# Minibinder variants against a ketosteroid isomerase-like protein

The target is a ketosteroid isomerase-like protein from Roseobacteraceae.

Target sequence: MKMDKKQIIKDWFQRVWIDMDLDAVDEYFEPDTEAEGLLPDFGIGPNDFKVFVPMCRALLESLEVHVDKVLEEGNWVSAITSMRAVNPTTGQPFAAHGQLFCRFKEDKIVEAYNAFDYLSFFTQLGYLPPQSLELGLTGQKIA

Starting binder sequence: PQKFDLDLEEFERSDNPRVRETFRDLQPLLQRAMESIPDEYFEEYREFAIAFARKILEAVARQ

Computed backbone of the complex, before any changes:
Amino acid sequence: MKMDKKQIIKDWFQRVWIDMDLDAVDEYFEPDTEAEGLLPDFGIGPNDFKVFVPMCRALLESLEVHVDKVLEEGNWVSAITSMRAVNPTTGQPFAAHGQLFCRFKEDKIVEAYNAFDYLSFFTQLGYLPPQSLELGLTGQKIA
Amino acid sequence: PQKFDLDLEEFERSDNPRVRETFRDLQPLLQRAMESIPDEYFEEYREFAIAFARKILEAVARQ
Repeated sequence: MKMDKKQIIKDWFQRVWIDMDLDAVDEYFEPDTEAEGLLPDFGIGPNDFKVFVPMCRALLESLEVHVDKVLEEGNWVSAITSMRAVNPTTGQPFAAHGQLFCRFKEDKIVEAYNAFDYLSFFTQLGYLPPQSLELGLTGQKIA
Repeated sequence: PQKFDLDLEEFERSDNPRVRETFRDLQPLLQRAMESIPDEYFEEYREFAIAFARKILEAVARQ
């Protein structure tokens, strides 16, 4: 075993999401792998990430990503992540959390599942009304 | 920065209003994303952006 899978996940966030070295995406994924859970109706493949990442980064003034917890079992890695960013409209810092669960074959990801807190993320960016989670929990429709 | 045109006329002129609205909203979002791409890679990433947008629009059309 040549590469520490935990370190691969940390490098993924640094090189791709922070440094925007988008060609590096191909180093992390087998070509046919699609990450689930980032968009509701389809998986995100390597070429999709090359668009999705800059699309997301364009919403933010700055970005930090931290891998807060990471567990490895066999070829699987599970991680809790946090991001910190600045809302470019308000200048206010904010944070949101994510989870990932992925399977490696050698040094490449062949299966990936994500749960990111988009509700908090978009609410703090001002794209959703304040307290959208609380309104949803009461059964109120958010317009 | 180079101008990005989302050239997917079949979705732009879709009979489905949700598809047309999604198309209209994607154009400026993808333009902003493409502004971070170095000029030497622009055409390659333009193709990625069109392919990604097609996946999104097809998913909306199926609903």

Every structure and binding outcome here is computed rather than measured.

## Round 1: K55L

The predicted effect of K55L on binding, judged against the starting design, is a large reduction. In helix 3 of the binder, Lys55 forms salt bridges with target Glu34 and Asp48, lies against Phe42 and hydrogen-bonds to the Gly43 backbone. Leucine can make none of the polar contacts, which may be why the variant has no reliable bound pose. The starting design remains the template, the design on which the next mutation is made.

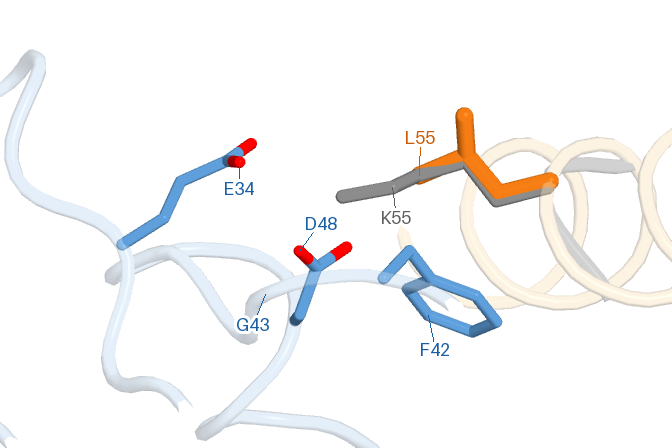
K55L laid onto the template's pose, with the old side chain gray, the new one orange and target Glu34, Phe42, Gly43 and Asp48 blue. Each close-up shows one of several predicted models, with close polar atoms joined by dashes; only those that persist from model to model count as bonds in the text.

## Round 2: A49E

Judged against the template, the A49E variant's modelled hold on the target is far looser. Binder Ala49, in helix 3, rests against target Val51, while the glutamate variant cannot be placed with confidence. A longer, charged side chain probably fits poorly against this nonpolar surface, and Ala49 stays.

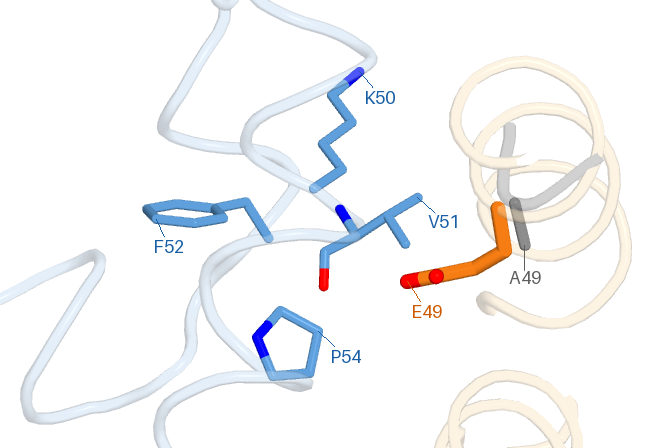
A49E laid onto the template's pose, beside target Lys50, Val51, Phe52 and Pro54.

## Round 3: K55Q

The computed effect of K55Q on binding is strongly negative. Glutamine can donate hydrogen bonds, but it has no charge to pair with target Glu34 and Asp48, and no convincing complex emerges. Polarity alone appears insufficient to replace the binder's lysine.

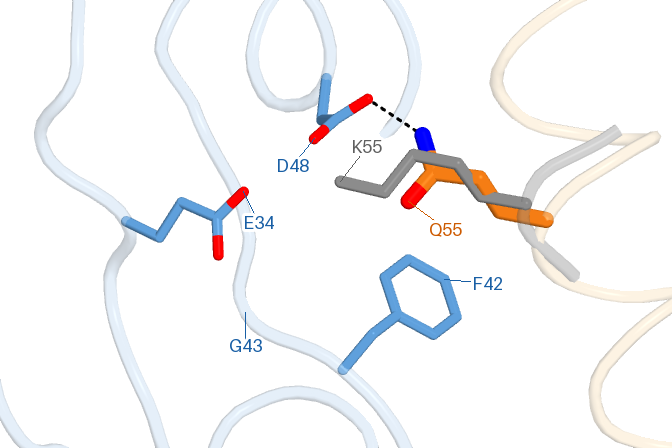
K55Q with target Glu34, Phe42, Gly43 and Asp48.

## Round 4: F52W

F52W is predicted to lower this binder's affinity sharply. The binder's Phe52, in helix 3, nestles among target Leu39, Ile44, Asp48, Val51, Phe52 and Met55. Tryptophan keeps these neighbours and adds Phe42, but binder Lys55 loses its bonds to target Glu34 and Gly43, and binder Ile56 parts from target Phe42. The larger ring seems to fit only at the expense of nearby interactions.

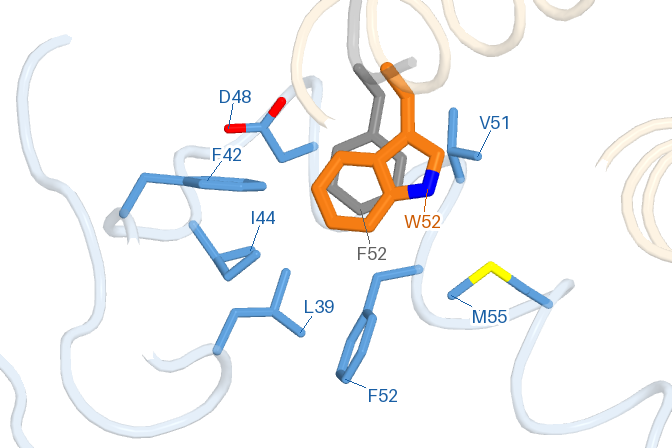
F52W among target Leu39, Phe42, Ile44, Asp48, Val51, Phe52 and Met55.

## Round 5: F52I

The model's output for F52I is severely impaired binding to the target. Isoleucine is hydrophobic, like the binder phenylalanine it replaces, yet the variant finds no dependable pose. Its shorter side chain, branched next to the backbone, may be the wrong shape for the pocket.

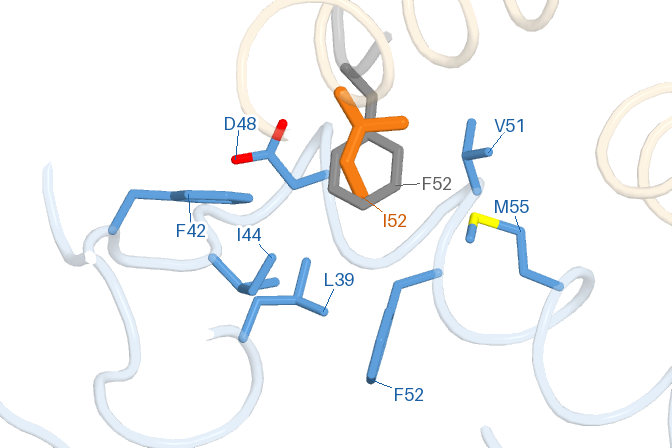
F52I with surrounding target residues, including Leu39, Val51, Phe52 and Met55.

## Round 6: K55E

Against the template, the expected effect of K55E on binding is a large reduction. The mutation puts a negative charge where binder Lys55 pairs with target Glu34 and Asp48, and the binder's placement becomes uncertain. Repulsion is plausible, although the leucine and glutamine results suggest that losing the lysine is damaging enough.

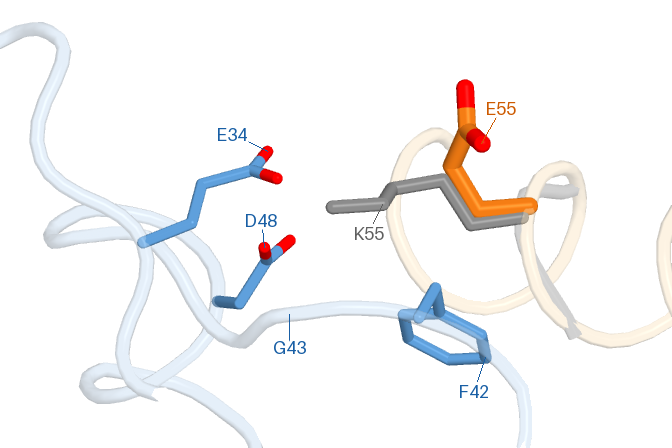
K55E laid onto the template's pose, near target Glu34, Phe42, Gly43 and Asp48.

## Round 7: A59V

The A59V variant's predicted hold on the target is much looser than the template's. Binder Ala59, late in helix 3, sits against target Phe42. Valine yields no trustworthy pose, perhaps because it crowds this contact and is less suited to a helix than alanine.

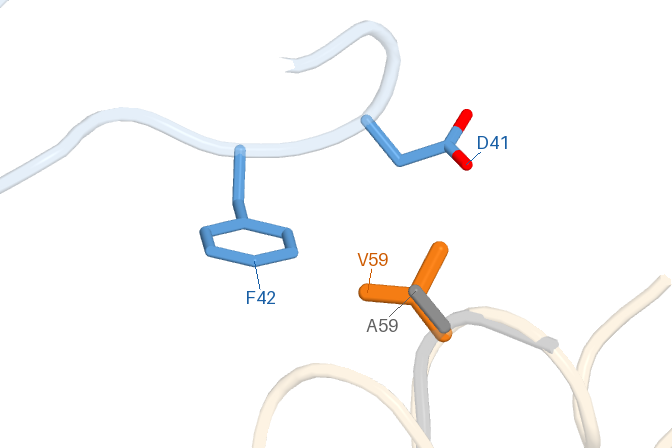
A59V laid onto the template's pose, next to target Asp41 and Phe42.

## Round 8: L29F

The modelled effect of L29F on binding is essentially neutral. In the binder's helix 2, Leu29 only grazes target Met55, whereas phenylalanine settles against both Met55 and Leu59. The ring suits these nonpolar partners, but the added contact brings no clear benefit, so the template keeps Leu29.

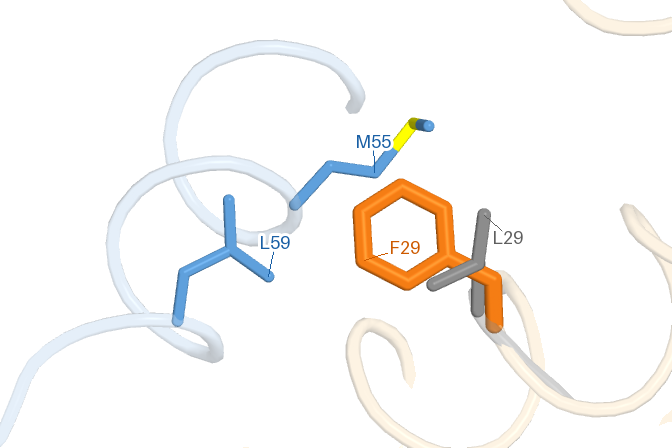
L29F with target Met55 and Leu59.

## Round 9: R32K

R32K leaves this binder's predicted affinity about unchanged. Binder Arg32, in helix 2, brushes target Ala58 and Leu59, while lysine lies against Ala58 and hydrogen-bonds to its backbone. Meanwhile, binder Lys55 loses its hydrogen bond to target Gly43. The gain and loss may cancel, and the mutation is not kept.

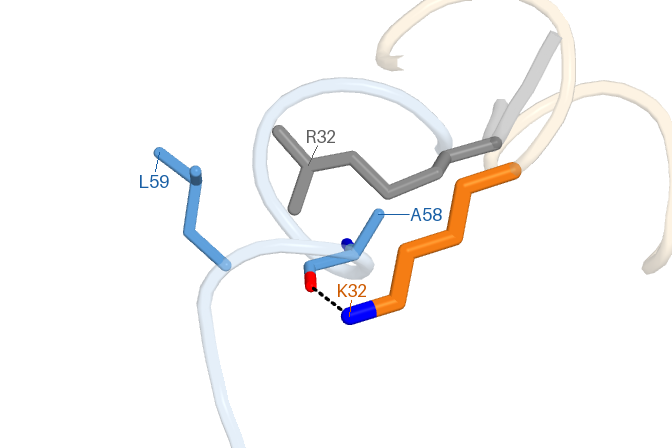
R32K beside target Ala58 and Leu59.

## Round 10: Y45D

For Y45D, the model gives greatly impaired binding. Tyr45, in the binder's helix 3, leans on target Leu22 and Lys50 and hydrogen-bonds to Asp23. Aspartate makes only glancing contact with target Leu22 and Val51, and binder Gln63 loses its hydrogen bond to target Asp41. Loss of the ring's packing is a likely cause, possibly compounded by a like charge near Asp23.

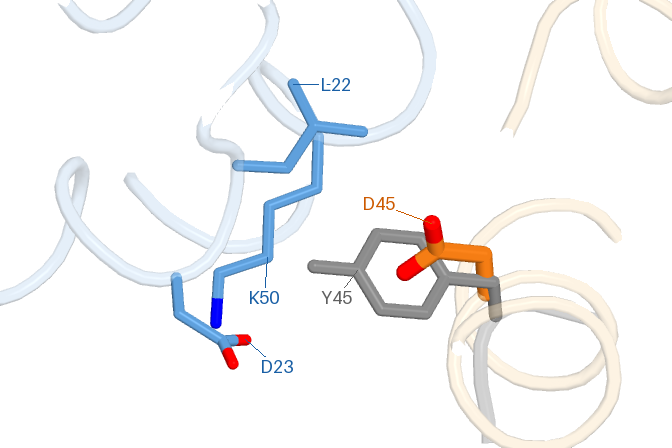
Y45D with target Leu22, Asp23 and Lys50.

## Round 11: F52L

The predicted effect of F52L on binding, judged against the template, is roughly neutral. Leucine retains contact with target Asp48, Val51 and Phe52 and gains Phe42, while giving up Leu39, Ile44 and Met55. An aromatic ring thus seems dispensable, and the contrast with isoleucine suggests that shape matters alongside hydrophobicity. The template keeps its phenylalanine.

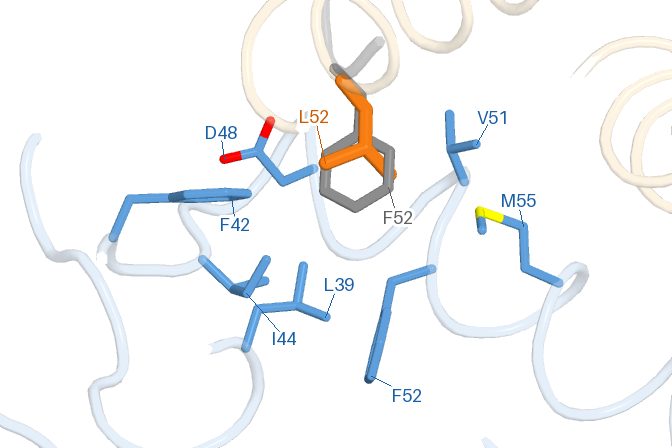
F52L amid target residues including Phe42, Asp48, Val51 and Phe52.

## Round 12: A59L

Compared with the template, the A59L variant's computed hold on the target is looser. Leucine gives up the binder alanine's contact with target Phe42 and merely skims Pro40, and the hydrogen bond from binder Gln63 to target Asp41 disappears. Together with A59V, this suggests that a small residue fits best, though size alone does not explain why valine fares worse.

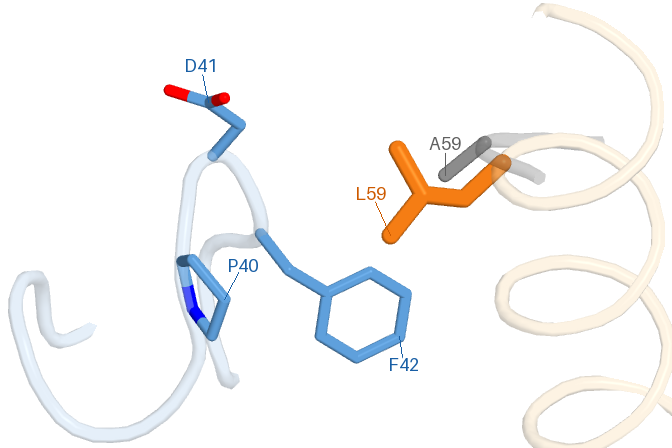
A59L near target Pro40, Asp41 and Phe42.

## Round 13: I56K

The expected effect of I56K on binding is strongly negative. Binder Ile56, in helix 3, offers a hydrophobic surface to target Phe42, and with lysine no bound arrangement is well supported. Burying a charge in place of that contact is probably costly.

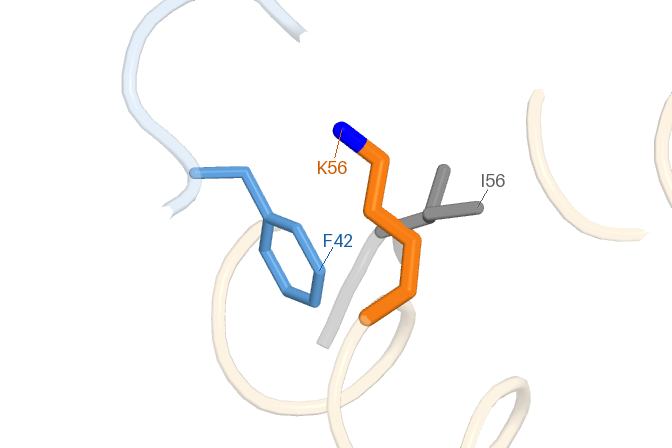
I56K with target Phe42.

## Round 14: F48Y

F48Y raises this binder's predicted affinity. At this helix 3 position, both rings lie against target Asn47 and Lys50, and elsewhere binder Arg32 gains a hydrogen bond to the backbone of target Ala58. A hydroxyl may suit the polar surroundings, but the unchanged local contacts do not explain the improvement. The F48Y variant becomes the template.

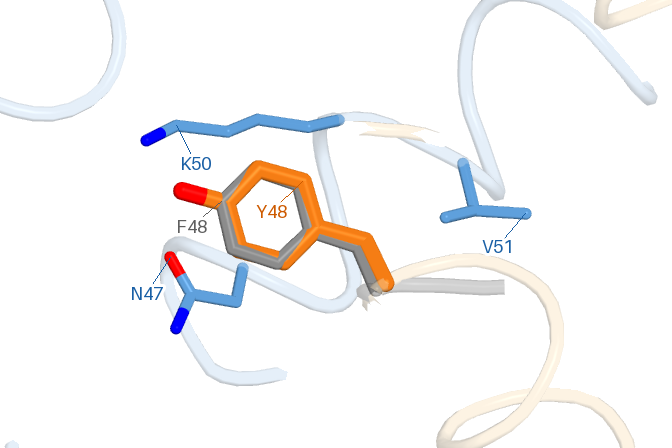
F48Y beside target Asn47, Lys50 and Val51.

## Round 15: Y45Q

The model's output for Y45Q is impaired binding relative to the new template. Glutamine hydrogen-bonds to the backbone of target Lys50, but lacks the tyrosine's packing with Leu22 and Lys50 and its bond to Asp23. Binder Arg32 also loses its bond to target Ala58. As with aspartate, a smaller polar side chain seems unable to replace the ring and hydroxyl together, so Tyr45 stays.

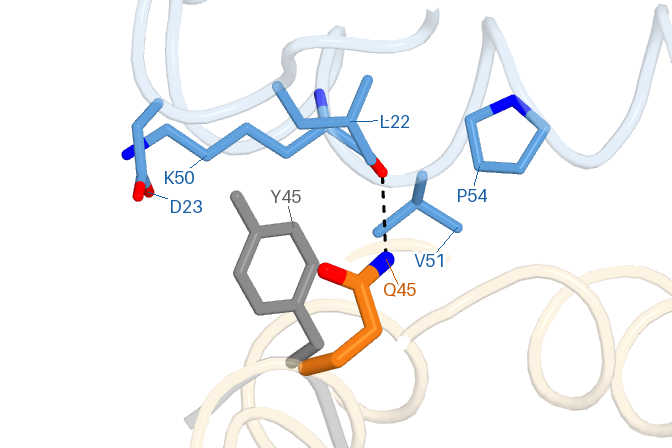
Y45Q with target Leu22, Asp23, Lys50, Val51 and Pro54.

## Round 16: Y41K

Judged against the template, the computed effect of Y41K on binding is an improvement. Binder Tyr41, early in helix 3, scarcely reaches target Asp23, whereas lysine forms a salt bridge with it. This charge pairing appears to outweigh a lost contact between binder Ala59 and target Asp41. The template now carries Y41K/F48Y.

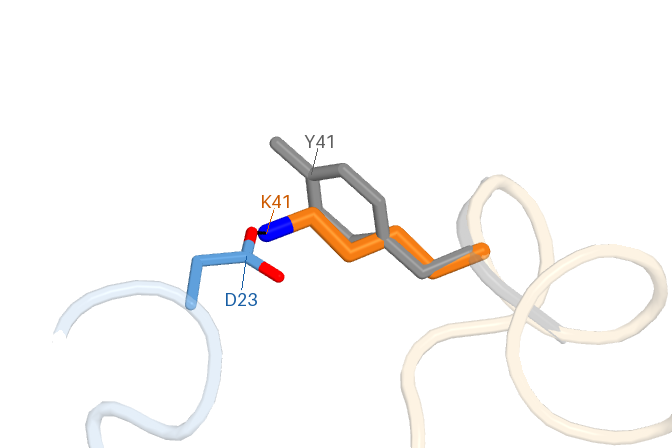
Y41K with target Asp23.

## Round 17: F52N

The F52N variant's modelled hold on the target is far looser than the template's. Asparagine hydrogen-bonds to target Asp48, but of the phenylalanine's broad packing only the contact with Val51 survives. Binder Ala33 and Ile56 also lose touch with target Met55 and Phe42, respectively. A small polar residue probably leaves this hydrophobic pocket underfilled, and the mutation is dropped.

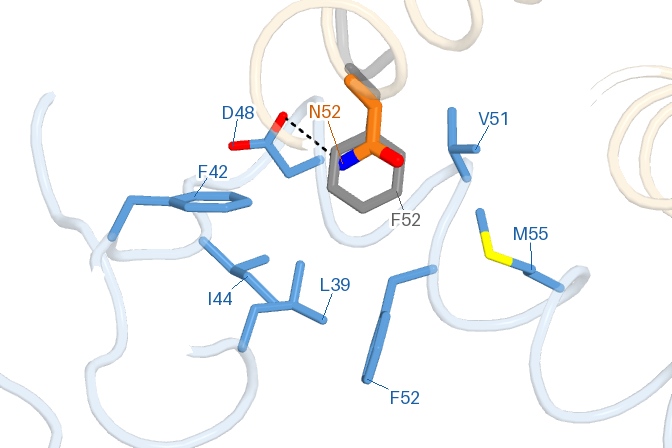
F52N among target residues including Phe42, Asp48, Val51 and Met55.

## Round 18: D25G

D25G is predicted to raise this binder's affinity. Neither aspartate nor glycine at this helix 2 position makes a persistent contact with the target. Elsewhere, binder Leu29 gains packing with target Leu59, and binder Lys41 with target Asp23. The benefit is presumably indirect, perhaps through a small adjustment of helix 2, but the contacts do not establish a cause. The mutation is kept.

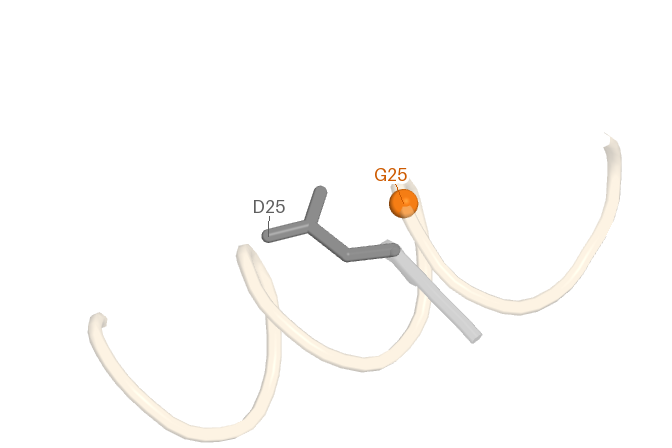
D25G, with no target residue close enough to be drawn.

## D25G/Y41K/F48Y

The best design overall carries D25G/Y41K/F48Y. It is predicted to bind far better than the starting design, and its interface is modelled with confidence.

Final binder sequence: PQKFDLDLEEFERSDNPRVRETFRGLQPLLQRAMESIPDEKFEEYREYAIAFARKILEAVARQ

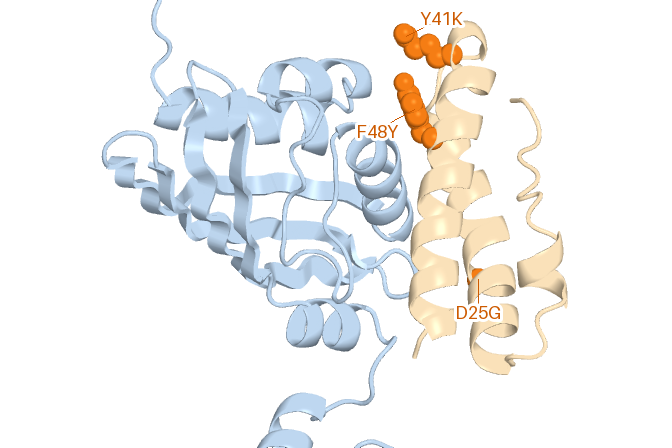
The whole D25G/Y41K/F48Y complex, with the target pale blue, the binder pale orange and the side chains that differ from the start as orange spheres.

## What this target wants from a binder

The predictions favor an interface carried by the binder's helix 3, with a hydrophobic centre flanked by positive charges. Position 52 needs a well-shaped nonpolar side chain for the pocket around target Val51 and Phe52. Phenylalanine and leucine serve about equally, while tryptophan, isoleucine and asparagine fare far worse. Position 55 favors lysine, facing target Glu34 and Asp48, over the neutral and acidic replacements tried. At position 41, lysine is preferred to tyrosine opposite target Asp23.

Around this centre, the predictions favor binder Tyr45 against target Leu22, Asp23 and Lys50, and binder Tyr48 against target Asn47 and Lys50. Binder Ala49 suits target Val51, while hydrophobic Ile56 and small Ala59 suit target Phe42.

The binder's helix 2 adds nonpolar contacts through Leu29, Leu30 and Ala33 around target Met55. It tolerates phenylalanine at 29 and lysine at 32, and glycine is favored over aspartate at 25, though that preference may be specific to this scaffold. The predictions argue against removing the charge at 55, replacing Tyr45 with a smaller polar residue, enlarging Ala59, or putting a charged side chain into the nonpolar contacts at 49 and 56.